# A nanobody against a Chryseobacterium CPCC protein

The target is a cysteine-rich CPCC domain-containing protein from Chryseobacterium.

Target sequence: MTVFGSTKELNPCPCCNFKTIFEKGNYQICPVCFWEDDGNTDDMKTSSANHMTLKEAKENFKSKGAISDQFLKFVDKESEVKYYKNNYL

Starting nanobody, numbered sequentially like the target: QVQLVESGGGLVQAGGSLRLSCAASGSISNIKILGWYRQAPGKERELVAAIINGVRTVYADSVKGRFTISRDNAKNTVYLQMNSLKPEDTAVYYCNFFRSSGGRPPGDPYDYWGKGTPVTVSS

Co-folded model of the target and the binder:
């Protein structure tokens, strides 16, 4: 989704910042990094859904392309042609 | 607790087809990953096909165009249609599902495996 809105826009994933989440905090899984969105946005809080802190998940995505090794084969490698990255800071 | 039971394996000639079934004792509607894996003797277990987020499918390069994964939520069953079978497809096939945390009953595991169904493809 771009700046020209529909009636509902995708929300940024807390881990990778791509706009992939339809309903925040509802355990939807980001296809880009495989973060399960449990509503946590605190970098230092351990996510029970993901079994790591959000900071750890961000670091793993940056270095290897998913929140953990076990999900690398399941992430959508066409992410940048399918999804928009959130430009807001 | 959910149990997974595979069926449909057996002996088949090269070029033939088989359909594997994986029946679950509970709902598969909220599963993060529904997958088929295989393990040939002396090799590591490898991914064959998966359904991710209930909508997106992935396939190993070696099976693309020949195998199709599908599901029937009403029957709590995942299928693997295997066409144009080759001797190198010979393996024990396992179904696996990995649950999301949303709606997971307390104490249930995230990761479930079936016991496997052997497939032998003769030349």
């Amino acid at each position: 989704m771009t700046v020209f809105g529909s009636t509902k826009e995708l929300n940024p994933c807390p881990c990778c910042n791509f706009k992939t989440i339809f309903e925040k905090g509802n355990y939807q899984i980001c296809p880009v990094c495989f973060w399960e969105d449990d509503g946590n946005t605190d970098d230092m809080k351990t996510s029970s859904a993901n079994h790591m802190t959000l900071k750890e998940a961000k670091e793993n995505f940056k270095s290897k392309g998913a929140i953990s090794d076990q999900f690398l084969k399941f992430v959508d490698k066409e992410s940048e042609v399918k999804y928009y990255k959130n430009n807001y800071l | 607790q959910v149990q997974l039971v595979e069926s449909g394996g057996g002996l088949v000639q090269a070029g033939g087809s088989l359909r594997l079934s994986c029946a679950a004792s509970g709902s598969i509607s909220n599963i993060k990953i529904l997958g088929w894996y295989r393990q040939a003797p002396g090799k590591e277990r490898e991914l064959v096909a998966a359904i991710i987020n209930g909508v997106r499918t992935v396939y190993a390069d070696s099976v693309k165009g020949r195998f199709t994964i599908s599901r029937d939520n009403a029957k709590n069953t995942v299928y693997l249609q295997m066409n144009s079978l080759k001797p190198e497809d010979t393996a024990v096939y396992y179904c696996n599902f990995f649950r999301s945390s949303g709606g997971r009953p307390p104490g249930d595991p995230y990761d479930y495996w079936g016991k496997g169904t052997p497939v032998t493809v003769s030349s």

Every structure and binding outcome here is computed, and none comes from measurement.

## CDR2 and CDR3

Q: Is the N53M/S101T design a weaker or stronger partner for the target?

A: Stronger, the prediction says, so it becomes the baseline. In CDR2, Met53 trades asparagine's hydrogen bond to the backbone of target Ile29 for greasy packing on that residue. In CDR3, Thr101 keeps serine's contacts and adds a second hydrogen bond to target Glu36. Either mutation could be responsible.

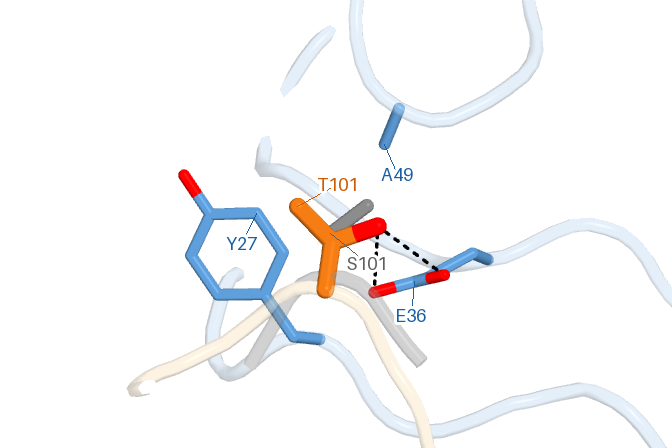
S101T beside target Tyr27, Glu36 and Ala49, with the old side chain gray, the new one orange and target residues blue. The close-ups each come from a single predicted structure, whose polar contacts are dashed; some don't hold up in repeat predictions, and the text doesn't count them.

Q: True or false: V55D/S100G strengthens binding.

A: True, predicted binding improves, and both mutations carry forward. Binder position 55 makes no steady contact either way. Gly100 gives up serine's contacts with target Tyr27 and Ile29, but binder Met53 now reaches target Phe34, and the backbone of binder Gly102 bonds to target Glu36. Glycine may let the loop settle differently.

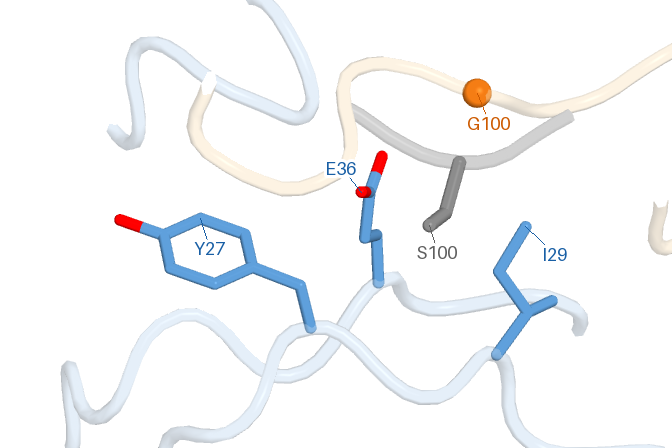
S100G with target Tyr27, Ile29 and Glu36.

Q: How should A50M/T101N rank against the baseline?

A: Far below it in predicted binding, with no reliable pose. Binder Ala50 sits against target Phe74, and binder Thr101 against target Glu36 and Ala49. Larger side chains may crowd either spot.

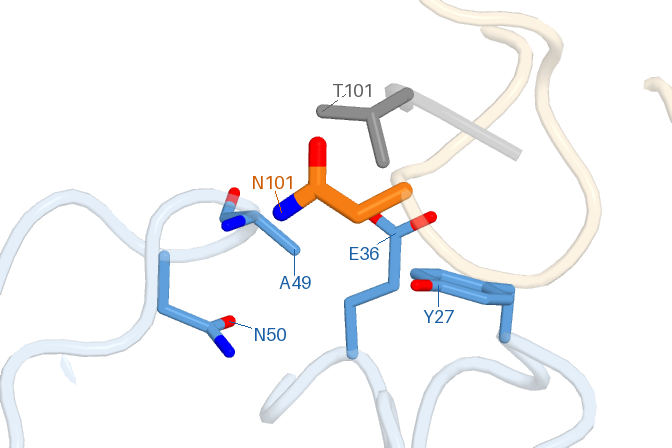
T101N, overlaid on the earlier pose, with target Tyr27, Glu36, Ala49 and Asn50.

Q: Would F98D/G103V hurt how this binder sticks?

A: Yes, it is predicted to hurt badly, leaving the pose uncertain. Binder Phe98 covers target Ile29 and Phe71, a nonpolar patch that probably suits aspartate poorly. Binder Gly103 only grazes the target, but valine could restrict the loop.

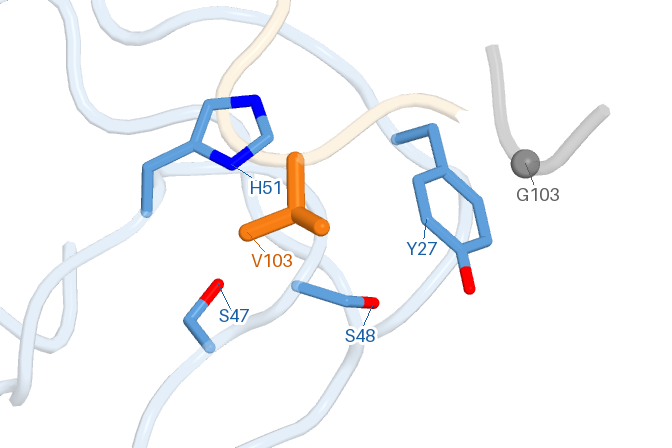
G103V, overlaid on the earlier pose, with target Tyr27, Ser47, Ser48 and His51.

## The target's aromatic residues

Q: Does I52Q/Y110S outperform the baseline?

A: No, it is predicted to underperform by far, without a trustworthy pose. Binder Ile52 packs on target Phe34 and Phe74, where a polar amide plausibly fits badly. Serine at binder position 110 also removes the ring that rests on target His51.

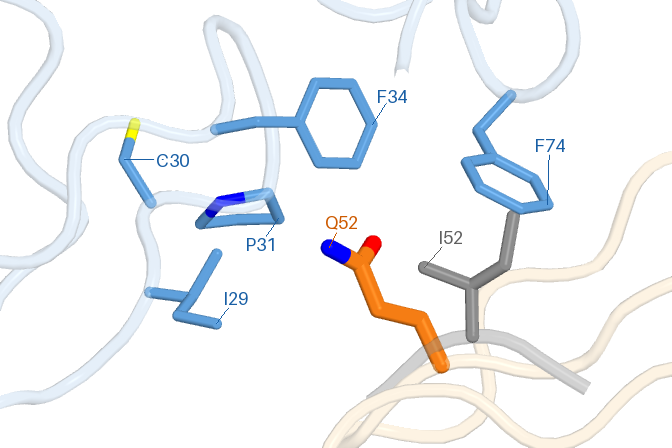
I52Q with target Ile29, Cys30, Pro31, Phe34 and Phe74.

Q: Does K32R/M53N/T101S/G103L affect binding?

A: It seems to: modelled binding weakens greatly. Binder Arg32 adds hydrogen bonds to the target backbone, and binder Leu103 meets target Tyr27. However, binder Asn53 loses methionine's packing on target Ile29, Pro31 and Phe34, recovering just one hydrogen bond. Lost nonpolar coverage may outweigh the additions, though four mutations blur the cause.

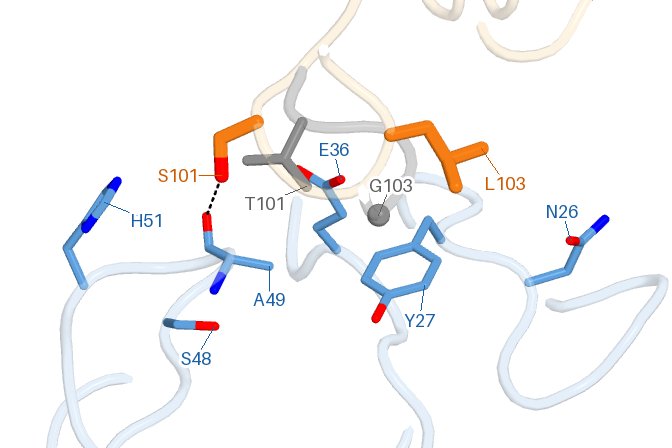
T101S/G103L with target Asn26, Tyr27, Glu36, Ser48, Ala49 and His51.

Q: Is A50V/T101I a weaker or stronger partner?

A: Much weaker, by prediction, and it cannot be placed reliably. Valine adds bulk beside target Phe74, while isoleucine lacks the hydroxyl that threonine offers target Glu36. Both binder positions again change together, so their effects remain tangled.

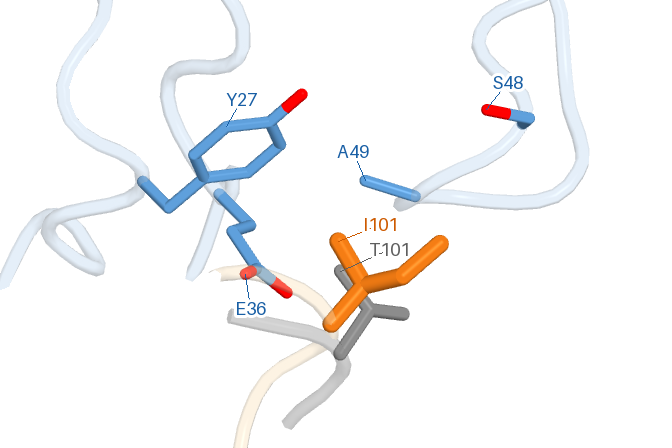
T101I with target Tyr27, Glu36, Ser48 and Ala49.

Q: True or false: I52M/R56K/V58K/G102F strengthens binding.

A: False; predicted binding gets far weaker. Binder Met52 retains isoleucine's partners, Lys58 hardly engages, and Phe102 gains target Tyr27. But binder Lys56 turns to target Pro31 and Ser79, abandoning arginine's salt bridge to target Asp76 and its hydrogen bond to the Phe74 backbone. Keeping the positive charge may not be enough.

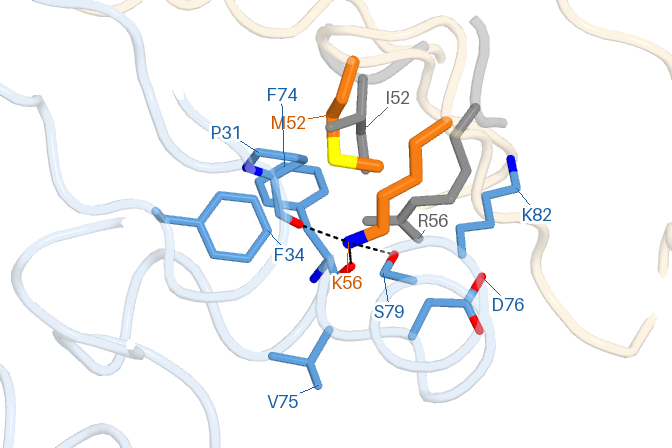
R56K/I52M with target Pro31, Phe34, Phe74, Val75, Asp76, Ser79 and Lys82.

Q: Where should I52T/Y110T rank?

A: Far below the baseline, as computed, with no dependable pose. Threonine is branched like isoleucine, but would bring a hydroxyl to target Phe34 and Phe74. The binder also loses its tyrosine against target His51, which confounds the result.

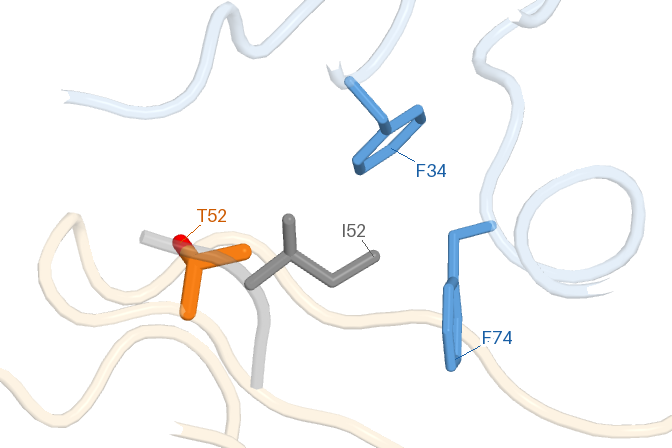
I52T, overlaid on the earlier pose, with target Phe34 and Phe74.

Q: Would N30S/F98W/T101S/G102L hurt binding?

A: No, it is expected to help, and this design becomes the baseline. Binder Trp98 sets a larger ring on target Ile29 and Phe71. Binder Leu102 exchanges a backbone bond to target Glu36 for packing on target Tyr27. Binder Ser101 keeps both bonds to that glutamate, and Ser30 has no lasting target contact. Better nonpolar packing is a plausible explanation.

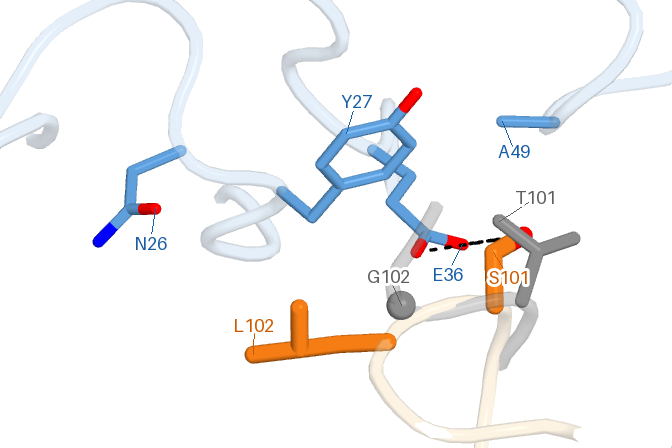
T101S/G102L with target Asn26, Tyr27, Glu36 and Ala49.

Q: Does K32E/L102W outperform the baseline?

A: No, it falls far short in the prediction, and the pose shifts. Binder position 32, in CDR1, still touches target Ile29, and position 102 still touches target Tyr27. The contacts do not explain the drop; reversed charge or added bulk might.

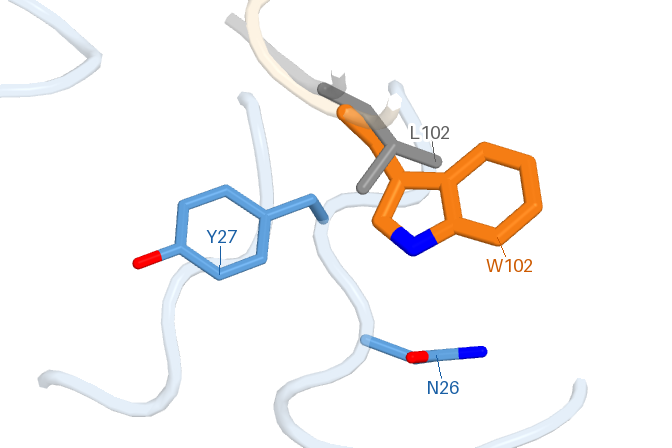
L102W with target Asn26 and Tyr27.

## Binder position 56 and its neighbours

Q: Does M53G/R56I affect binding?

A: It seems to: predicted binding weakens as the binder repositions. Gly53 merely brushes target Ile29, giving up methionine's broad packing. Binder Ile56 finds target Pro31 and Tyr83, but cannot form the salt bridge to target Asp76.

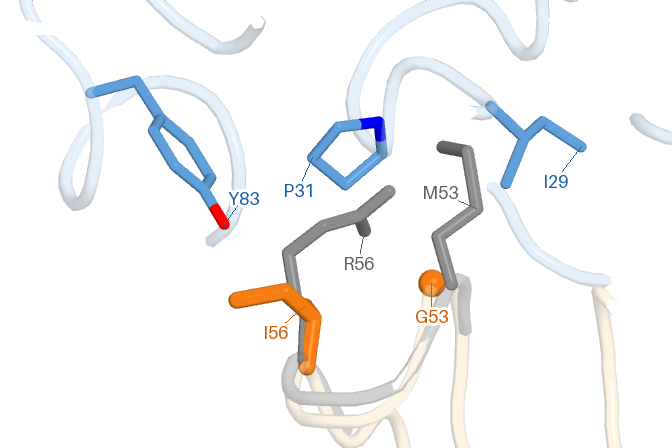
R56I/M53G with target Ile29, Pro31 and Tyr83, the old binder overlaid on the new pose.

Q: Is R56I/W98L a weaker or stronger partner?

A: Much weaker, the model suggests, again with a shifted pose. Binder Ile56 rests on target Pro31 in place of arginine's polar links. Binder Leu98 keeps target Phe71 but loses Ile29, so a large ring may be needed to span both.

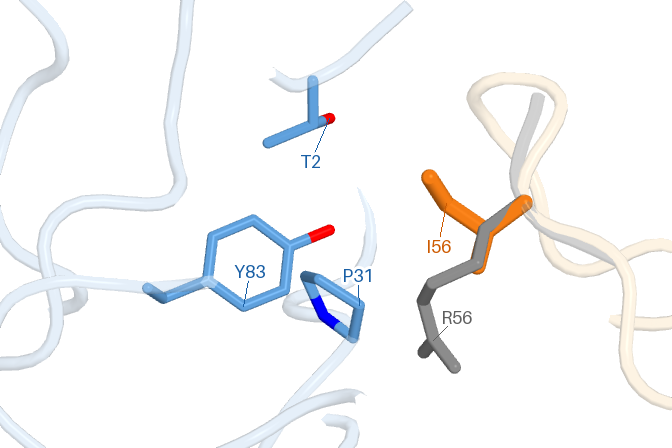
R56I with target Thr2, Pro31 and Tyr83, the old binder overlaid on the new pose.

Q: True or false: R56V/W98L strengthens binding.

A: False; computed binding is far weaker, and no convincing pose emerges. Valine cannot pair with target Asp76 either, and leucine again offers target Ile29 and Phe71 less surface than tryptophan does.

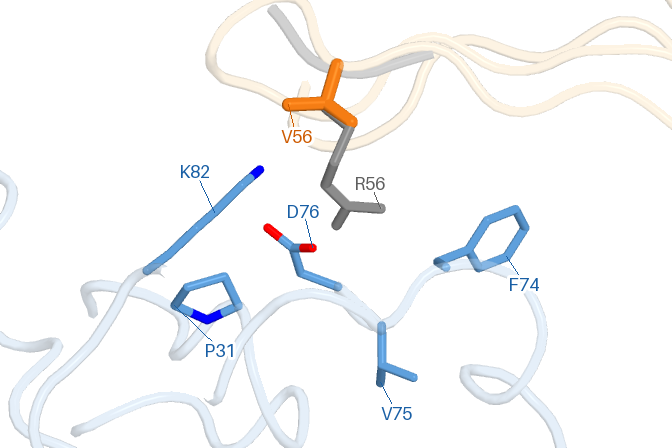
R56V, overlaid on the earlier pose, with target Pro31, Phe74, Val75, Asp76 and Lys82.

## CDR3 near target Glu36 and His51

Q: How should S101T/Y110D rank?

A: About level in predicted binding, so the baseline stays. Binder Thr101 reproduces serine's contacts with target Tyr27 and Glu36. Binder Asp110 loses tyrosine's packing on target His51 but preserves the hydrogen bond. The ring appears dispensable, which points toward position 52 in the earlier paired mutations.

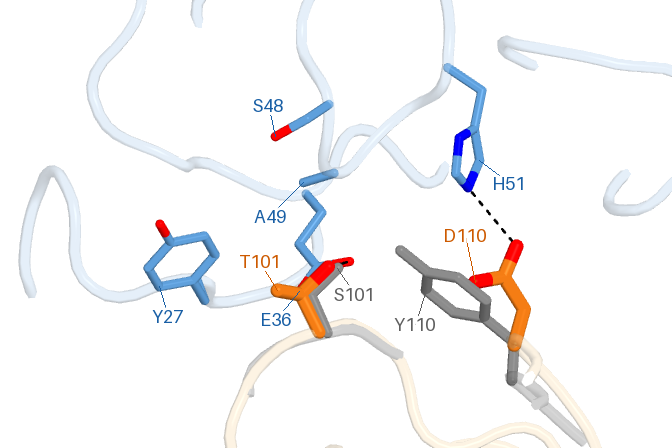
S101T/Y110D with target Tyr27, Glu36, Ser48, Ala49 and His51.

Q: Would R56V/G100H hurt binding?

A: Yes, severely, according to the prediction. Binder His100 gains hydrogen bonds to target Glu36 and Ala49, but binder Val56 loses the salt bridge. The pose moves, and binder Ile52 and Met53 lose packing on target Phe74 and Phe34, respectively.

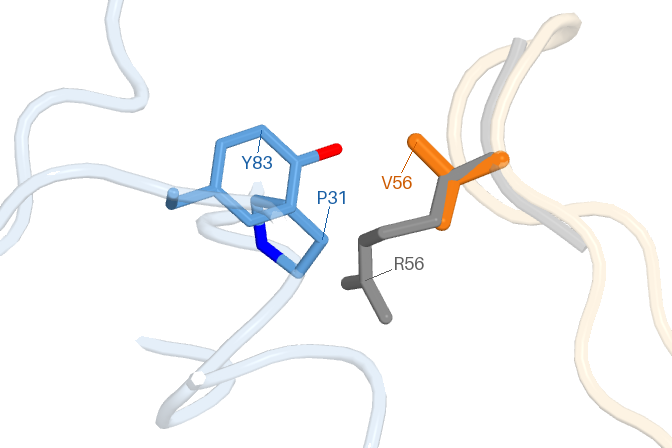
R56V with target Pro31 and Tyr83, the old binder overlaid on the new pose.

Q: Does I52V/Y110E outperform the baseline?

A: Yes, it is predicted to, and both mutations are kept. Binder Val52 is smaller but still nonpolar, and holds target Phe34 and Phe74. Binder Glu110, longer than aspartate, both bonds to and packs on target His51, as tyrosine does. Binder Ser101 adds target Ala49, but such similar contacts leave the gain largely unexplained.

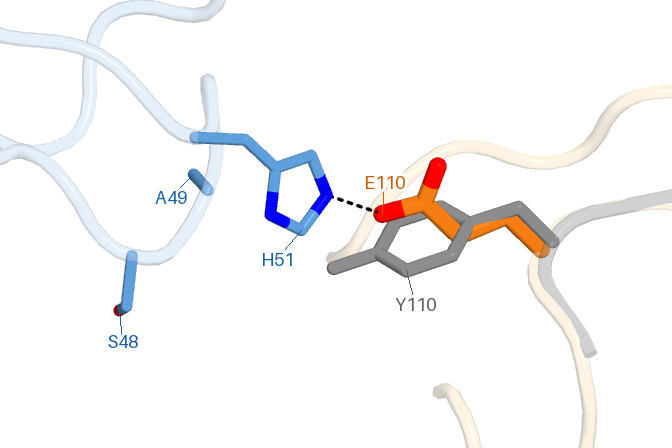
Y110E with target Ser48, Ala49 and His51.

Q: Does I33D/G100P/S101R/E110D affect binding?

A: It seems to: predicted binding weakens drastically, and the pose becomes unreliable. Aspartate replaces binder Ile33, which packs on target Phe34, Phe71 and Phe74. Proline stiffens CDR3, and arginine displaces the small hydroxyl beside target Glu36. Any of these could be costly; Asp110 appears tolerable from the earlier design.

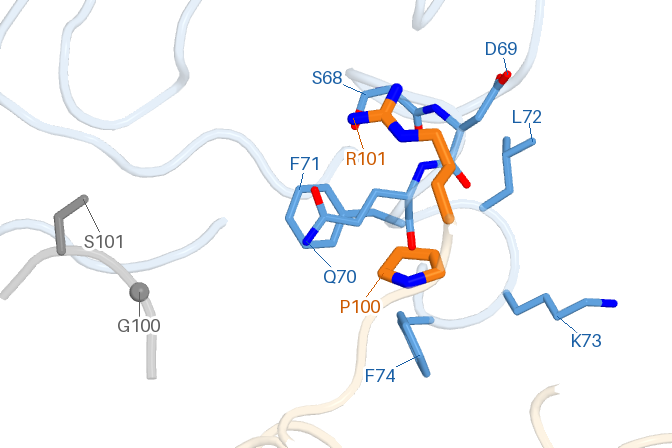
S101R/G100P, overlaid on the earlier pose, with target Ser68 through Phe74.

## The whole interface

The best design is the baseline reached with I52V/Y110E. It is predicted to bind far better than the start, with a confidently modelled interface.

Final sequence: QVQLVESGGGLVQAGGSLRLSCAASGSISSIKILGWYRQAPGKERELVAAIVMGDRTVYADSVKGRFTISRDNAKNTVYLQMNSLKPEDTAVYYCNFWRGSLGRPPGDPEDYWGKGTPVTVSS

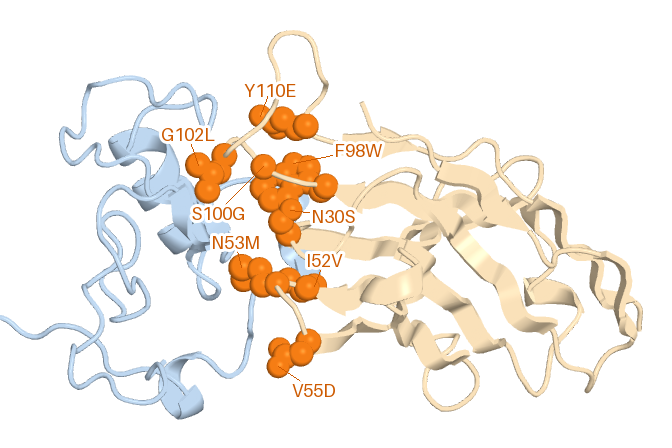
The final complex, target pale blue and binder pale orange, with side chains that differ from the start as orange spheres.

Because mutations come in groups, individual preferences are inferences. The predictions favor nonpolar cover for target Ile29, Pro31, Phe34, Phe71 and Phe74. The binder supplies it with Ile33, Leu47, a small Ala50, a branched Val52, Met53 and a large aromatic at 98, while Leu102 covers target Tyr27.

Around that core, they favor binder arginine at 56 for target Asp76, serine or threonine at 101 for target Glu36, and a hydrogen-bonding side chain such as glutamate at 110 for target His51, with glycines at 100 and 103. They argue against replacing binder Arg56, putting polar groups at 33, 52 or 98, and adding bulk at 50 or 101.